Biochemist: The target is a Bacillaceae transcriptional regulator with an XRE-family HTH domain: MSRDKQIGENFAALMRHYRAKSGLTLAELSEMTDISISYLSRIEKAERLCISVQVMTEIVKALNIPNDQVLEVLGLKDGETYERCEENK

The starting nanobody, numbered sequentially along its chain, is: QVQLQESGGGLVQPGGSLRLSCAASGSTSSIFIMGWYRQVPGKERELVATINTNGYPLFADSARGRFTISRGNAKNTVYLQMNNLKPEDTAVYYCWSTDIYRNGIKTWGQGTQVTVSS

Structural biologist: All the structures and binding outcomes we discuss are computed predictions, not measurements.

Biochemist: Would ordering Phe32Tyr + Gly104Glu give me a better binder than I have now?

Structural biologist: No, a worse one is predicted. Binder Phe32 rests against target Tyr18, Lys21, Ser22 and Asn64, while binder Gly104 shares a backbone hydrogen bond with target Ala20. Added bulk may crowd either site, but the mutant's placement is uncertain.

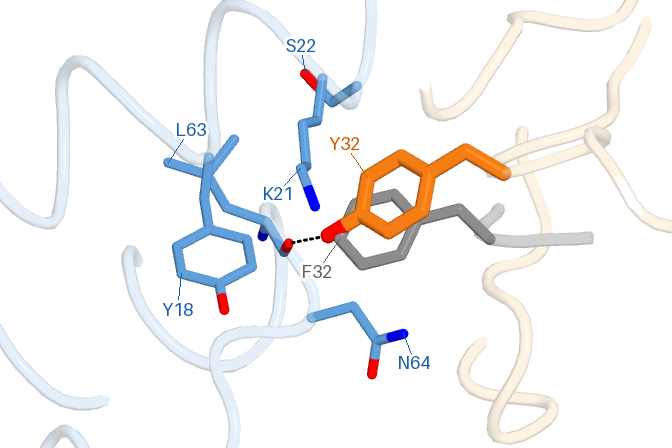
Phe32Tyr, with the old side chain gray, the new one orange, and target Tyr18, Lys21 and Asn64 blue. Each close-up shows one of several predicted models, with close polar atoms joined by dashes; a bond that most other predictions lack is treated as absent in the text.

Biochemist: Any binding benefit from Thr53Leu + Leu58Ala + Gly104Ala?

Structural biologist: None, it's a large predicted liability. No reliable complex emerges, but leucine lacks the hydroxyl that binder Thr53 offers target Asn64, and alanine at 58 would cover less of target Met32 and Ala62.

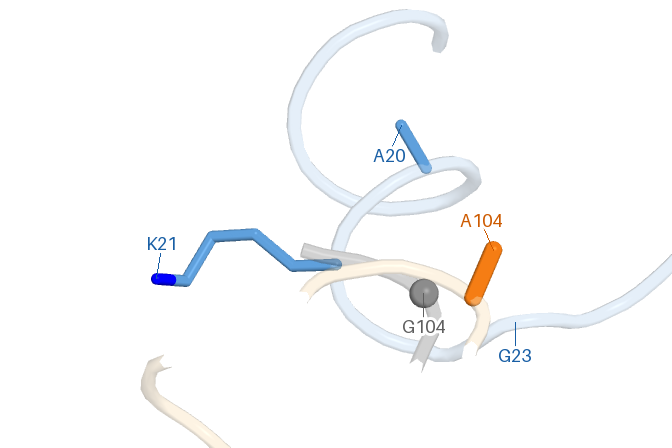
Gly104Ala beside target Ala20, Lys21 and Gly23.

Biochemist: Does Ile100Phe + Gly104Ala + Lys106Ile make the association less stable?

Structural biologist: Yes, far less stable in the prediction. The original residues hydrogen-bond to target Lys21, Ala20 and Gly23, respectively. The new contacts are unclear, though isoleucine cannot replace lysine's side-chain bond.

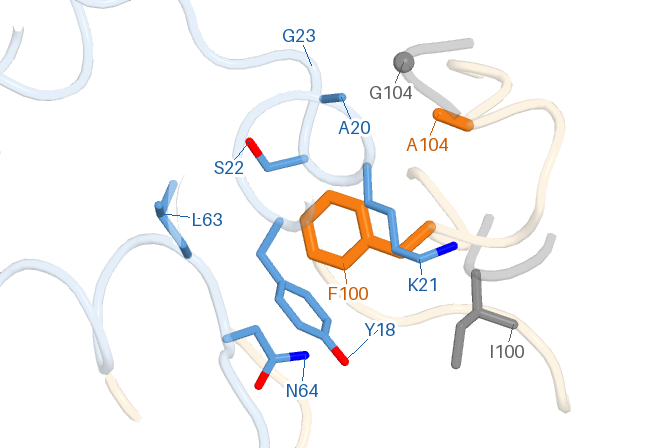
Ile100Phe + Gly104Ala overlaid on the earlier pose, near target Ala20 and Lys21.

Biochemist: Could Phe32Tyr + Leu58Ile + Asn103Asp weaken the interaction?

Structural biologist: Yes, it's expected to weaken it greatly. Binder Asn103 hydrogen-bonds to target Lys21, which should also suit aspartate. The trouble may lie in altered packing at 32 or 58, but I have no dependable structure to check.

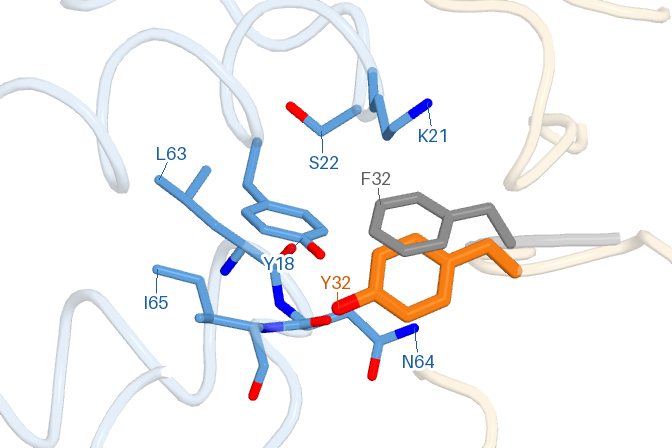
Phe32Tyr overlaid on the earlier pose, near target Tyr18, Ser22 and Asn64.

Biochemist: Would Thr50Ser + Asn52Asp + Leu58Glu give me a better binder?

Structural biologist: No, a far worse one is predicted, with no clear placement. Binder Thr50 and Leu58 touch target Met32, which may miss their nonpolar surface. Aspartate also cannot donate the hydrogen bond that binder Asn52 gives the backbone of target Lys61.

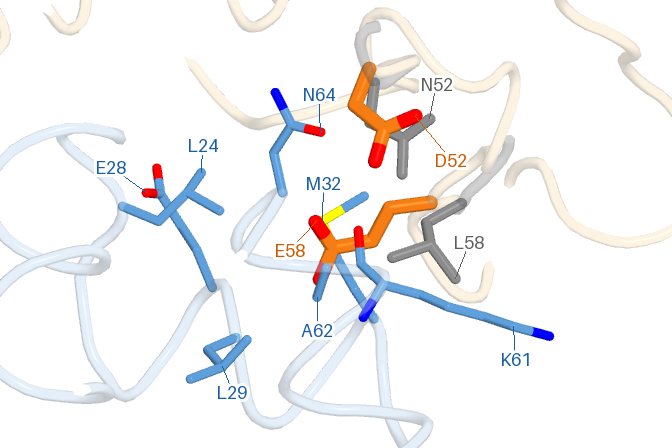
Asn52Asp + Leu58Glu overlaid on the earlier pose, near target Met32, Lys61 and Ala62.

Biochemist: Any benefit from Phe32His + Asn52Gln + Lys106His?

Structural biologist: None, modelled binding suffers badly. The geometry is unresolved, but histidine is more polar than phenylalanine, and the changed reach at 52 and 106 could break bonds to the target backbone at Lys61 and Gly23.

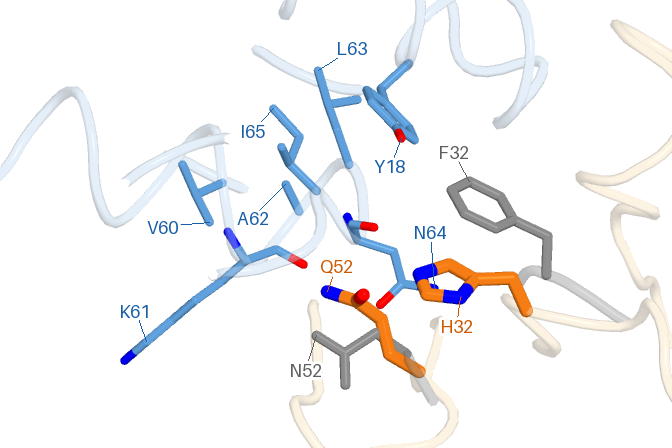
Phe32His + Asn52Gln overlaid on the earlier pose, near target Tyr18, Lys61 and Asn64.

Biochemist: Does Asn52Ser + Thr98Val destabilize the association?

Structural biologist: Yes, sharply, according to the prediction. Binder Thr98 only grazes target Lys21 and Ser22, so I suspect serine at 52 falls short of target Lys61. Without a trustworthy pose, that remains a guess.

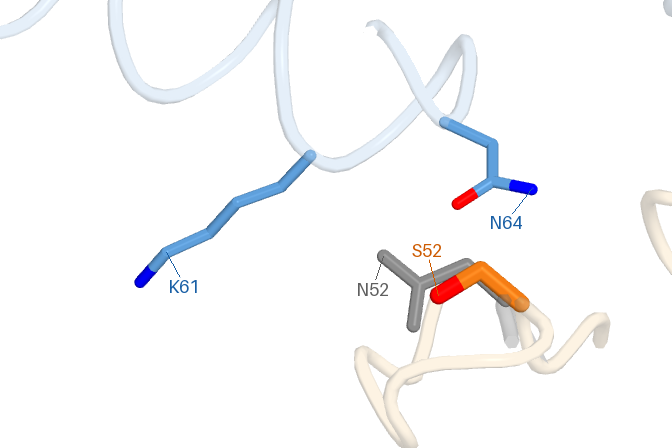
Asn52Ser overlaid on the earlier pose, near target Lys61 and Asn64.

Biochemist: Could Leu58Asn + Ile100Trp weaken the interaction?

Structural biologist: Unlikely; predicted binding stays similar. Binder Asn58 still touches target Met32 and Ala62, and binder Trp100 keeps the backbone bond to target Lys21 while adding packing there. Binder Gly104 gains a backbone bond to that lysine, but binder Ile33 loses target Ser22. The start remains the best design so far.

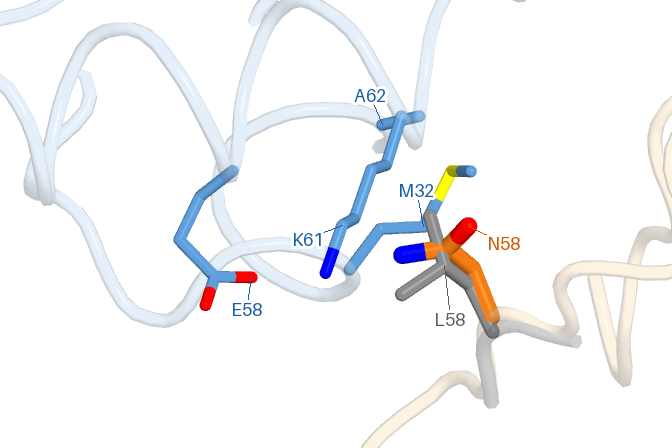
Leu58Asn beside target Met32 and Ala62.

Biochemist: Would ordering Leu58Ala + Phe59Trp + Lys106Phe get me a better binder?

Structural biologist: No, a much worse one is expected. It can't be placed reliably, but alanine may uncover target Met32, and phenylalanine lacks lysine's donor for target Gly23. Binder Phe59 has little target contact to begin with.

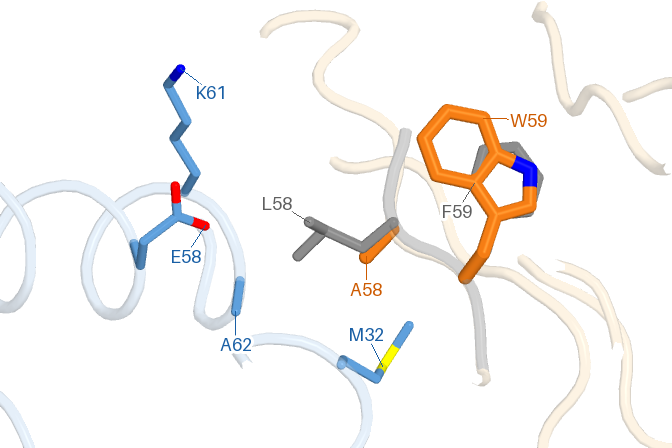
Leu58Ala + Phe59Trp overlaid on the earlier pose, near target Met32 and Ala62.

Biochemist: Any binding benefit from Phe32Ile + Thr50Met?

Structural biologist: None, it's a major computed liability. Isoleucine removes the flat ring beside target Tyr18, and methionine may crowd target Met32. Both explanations are tentative, since no convincing complex appears.

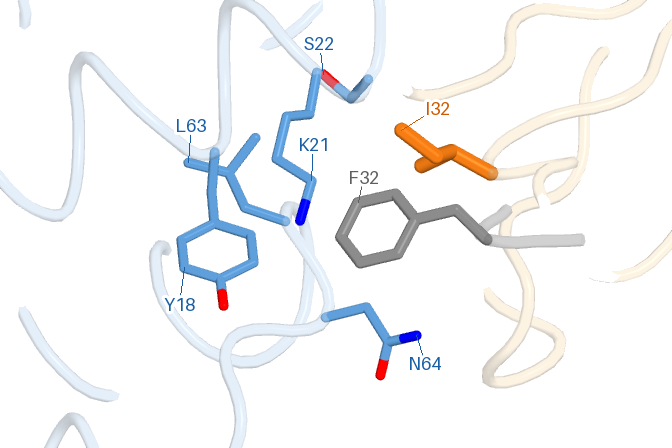
Phe32Ile beside target Tyr18, Lys21 and Asn64.

Biochemist: Does Phe32Tyr + Ile33Val + Asn52Asp make the association less stable?

Structural biologist: Yes, predicted stability falls steeply, and the arrangement is uncertain. Valine may trim binder Ile33's contact with target Ser22, Leu63 and Asn64, while aspartate again removes the donor for target Lys61.

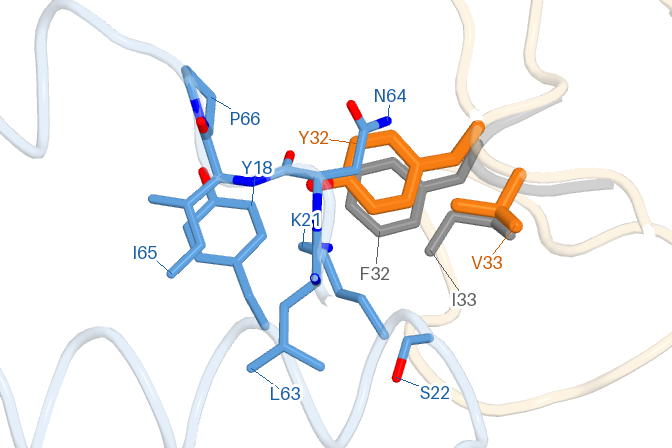
Phe32Tyr + Ile33Val overlaid on the earlier pose, near target Ser22, Leu63 and Asn64.

Biochemist: Could Ile33Leu + Thr53Ser + Leu58Asn weaken the interaction?

Structural biologist: Unlikely; it's predicted to strengthen it. Binder residue 33 shifts its packing to target Leu24. Binder Ser53 keeps the hydrogen bond to target Asn64 and adds one through its own backbone, while binder Asn58 retains its packing and bonds to the backbone of target Met32. Those extra bonds may explain the gain, and all three changes carry forward.

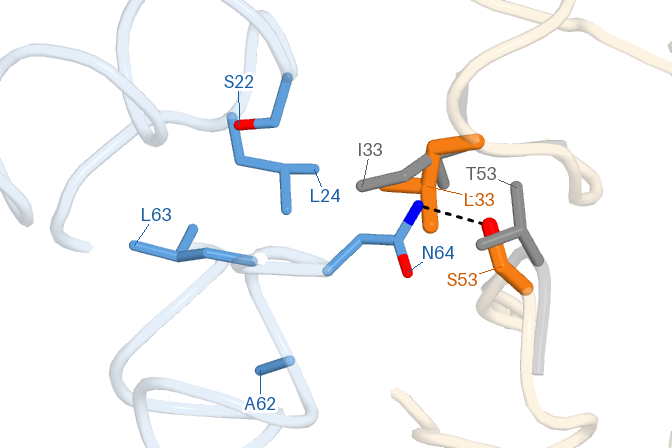
Ile33Leu + Thr53Ser beside target Leu24 and Asn64.

Biochemist: Would adding Ile100Trp + Asn103Asp give me a better binder than I have now?

Structural biologist: Yes, a better one is predicted. Binder Trp100 keeps its backbone bond and now lies against target Lys21 and Pro66, while binder Asp103 turns a hydrogen bond with that lysine into a salt bridge. Together they plausibly suit both its hydrocarbon stem and its charged tip. Both are kept.

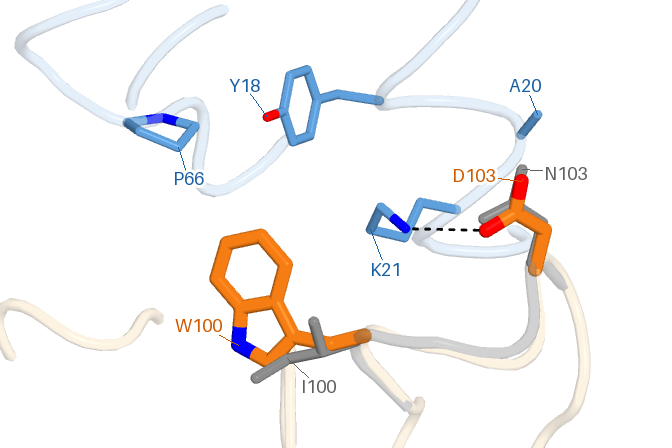
Ile100Trp + Asn103Asp beside target Lys21 and Pro66.

Biochemist: Any benefit from Phe32Leu + Asn58Phe + Asp103Glu?

Structural biologist: None, predicted binding is far poorer. With no settled pose, I can only suggest that the lost ring at 32, extra bulk near target Met32, or a longer acid facing target Lys21 spoils the fit.

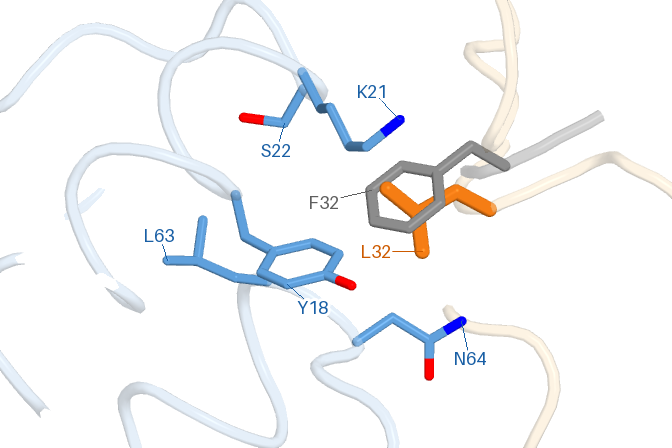
Phe32Leu beside target Tyr18, Leu63 and Asn64.

Biochemist: Does Thr28Ile + Thr98Ser + Ile105Glu make the association less stable?

Structural biologist: No, the modelled association becomes more stable. Binder positions 28 and 105 have no lasting target contact before or after, and 98 touches target Ser22 either way. Binder Lys106 gains packing against target Gly23, but the contacts don't really explain the improvement. This becomes the best design so far.

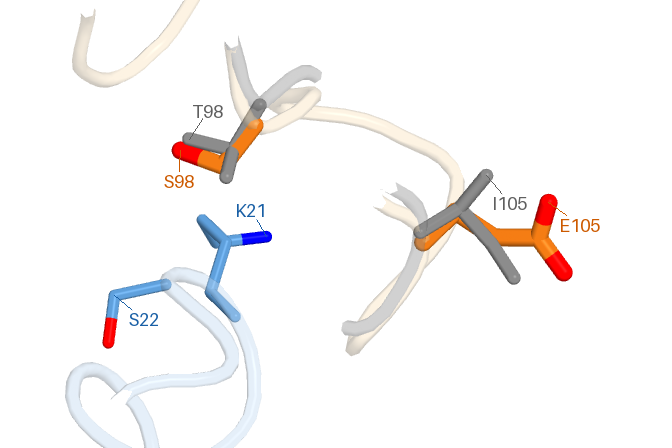
Thr98Ser + Ile105Glu with target Lys21 and Ser22.

Biochemist: Could Phe32Leu + Asn52Pro + Tyr56His weaken the interaction?

Structural biologist: Yes, a severe weakening is predicted. Binder Asn52 bonds to target Lys61 and binder Tyr56 leans on it. Proline cannot donate that bond and may distort the loop, although the mutant's contacts remain unknown.

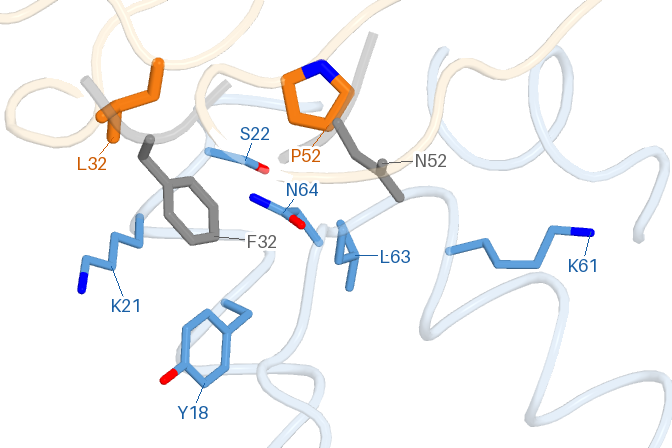
Phe32Leu + Asn52Pro with target Tyr18, Lys61 and Asn64.

Biochemist: Would Phe32Leu + Phe59Met + Asp99Gln give me a better binder?

Structural biologist: No, a far worse one is computed. Binder Leu32 keeps most contacts but misses target Leu63, while 59 and 99 stay peripheral. Binder Trp100 and Lys106 lose their packing against target Lys21 and Gly23, suggesting that the disturbance spreads.

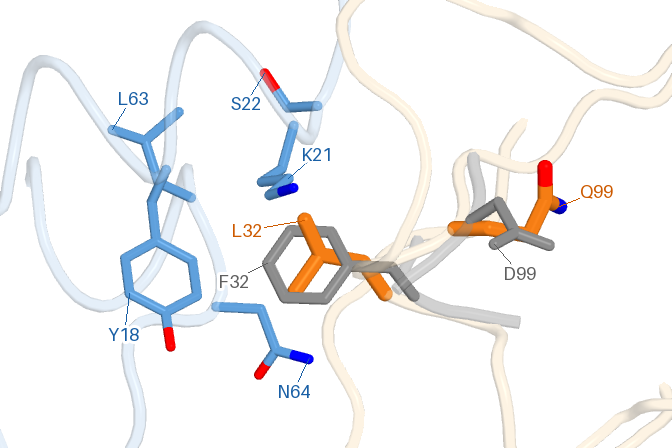
Phe32Leu + Asp99Gln with target Lys21, Ser22 and Leu63.

Biochemist: Any binding benefit from Phe32Tyr + Leu33Phe?

Structural biologist: None, it's a predicted liability. Binder Tyr32 trades packing at target Leu63 and Asn64 for bonds to their backbone. Binder Leu33 by now touches only target Asn64, and phenylalanine adds target Ser22, Leu24 and Leu63. Other bonds form too, but binder Thr50 loses target Met32, binder Asn52 loses target Lys61, and binder Ser53 loses its backbone bond. The larger rings may displace that neighboring loop.

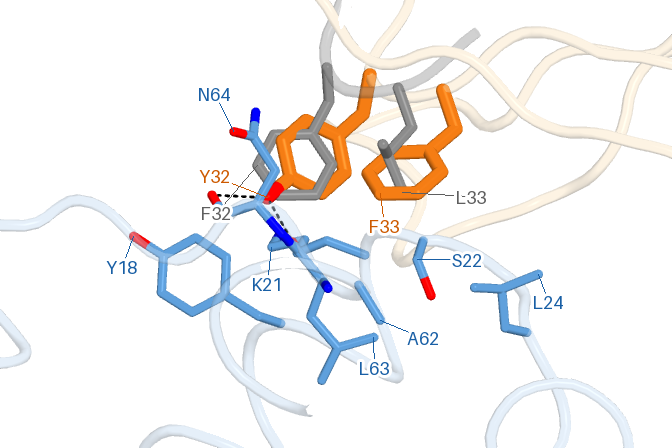
Phe32Tyr + Leu33Phe beside target Ser22, Leu24, Leu63 and Asn64.

Biochemist: Which design is best overall?

Structural biologist: The one carrying Thr28Ile + Ile33Leu + Thr53Ser + Leu58Asn + Thr98Ser + Ile100Trp + Asn103Asp + Ile105Glu. It's predicted to bind far better than the start, with moderate confidence in the interface.

Its sequence is: QVQLQESGGGLVQPGGSLRLSCAASGSISSIFLMGWYRQVPGKERELVATINSNGYPNFADSARGRFTISRGNAKNTVYLQMNNLKPEDTAVYYCWSSDWYRDGEKTWGQGTQVTVSS

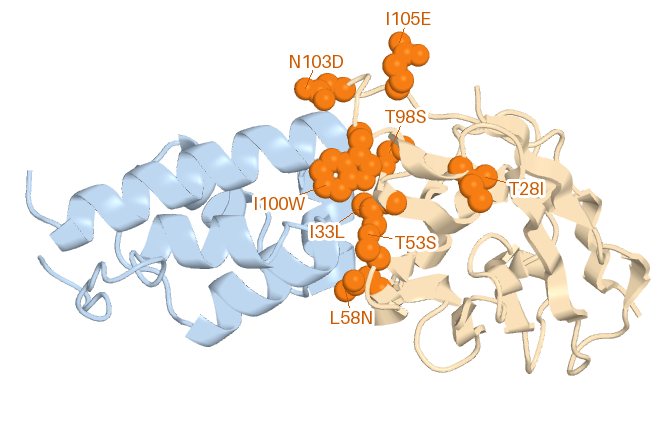
The final complex, with the target pale blue, the binder pale orange and the changed side chains as orange spheres.

Biochemist: So what does this target want from a binder?

Structural biologist: The predictions favor phenylalanine at binder position 32, spanning target Tyr18, Lys21, Ser22, Leu63 and Asn64, with an aliphatic neighbor at 33. They favor compact hydrogen-bonding residues in CDR2, where Asn52, Ser53 and Asn58 engage target Lys61, Asn64 and Met32, respectively.

In CDR3, they favor a large aromatic at 100 and a short acid at 103 around target Lys21, with binder Gly104 and Lys106 holding the nearby target backbone. Framework Tyr37, Leu47, Ala60, Asp61 and Arg64 cover target Glu28, Glu31 and Met32, though no mutant tests them.

They disfavor replacing binder Phe32, Thr50, Asn52, Gly104 or Lys106, since every mutant that does so fares worse. Those changes always come in combinations, so individual blame is uncertain. They also argue against adding bulk that gains new contacts at the expense of existing backbone hydrogen bonds.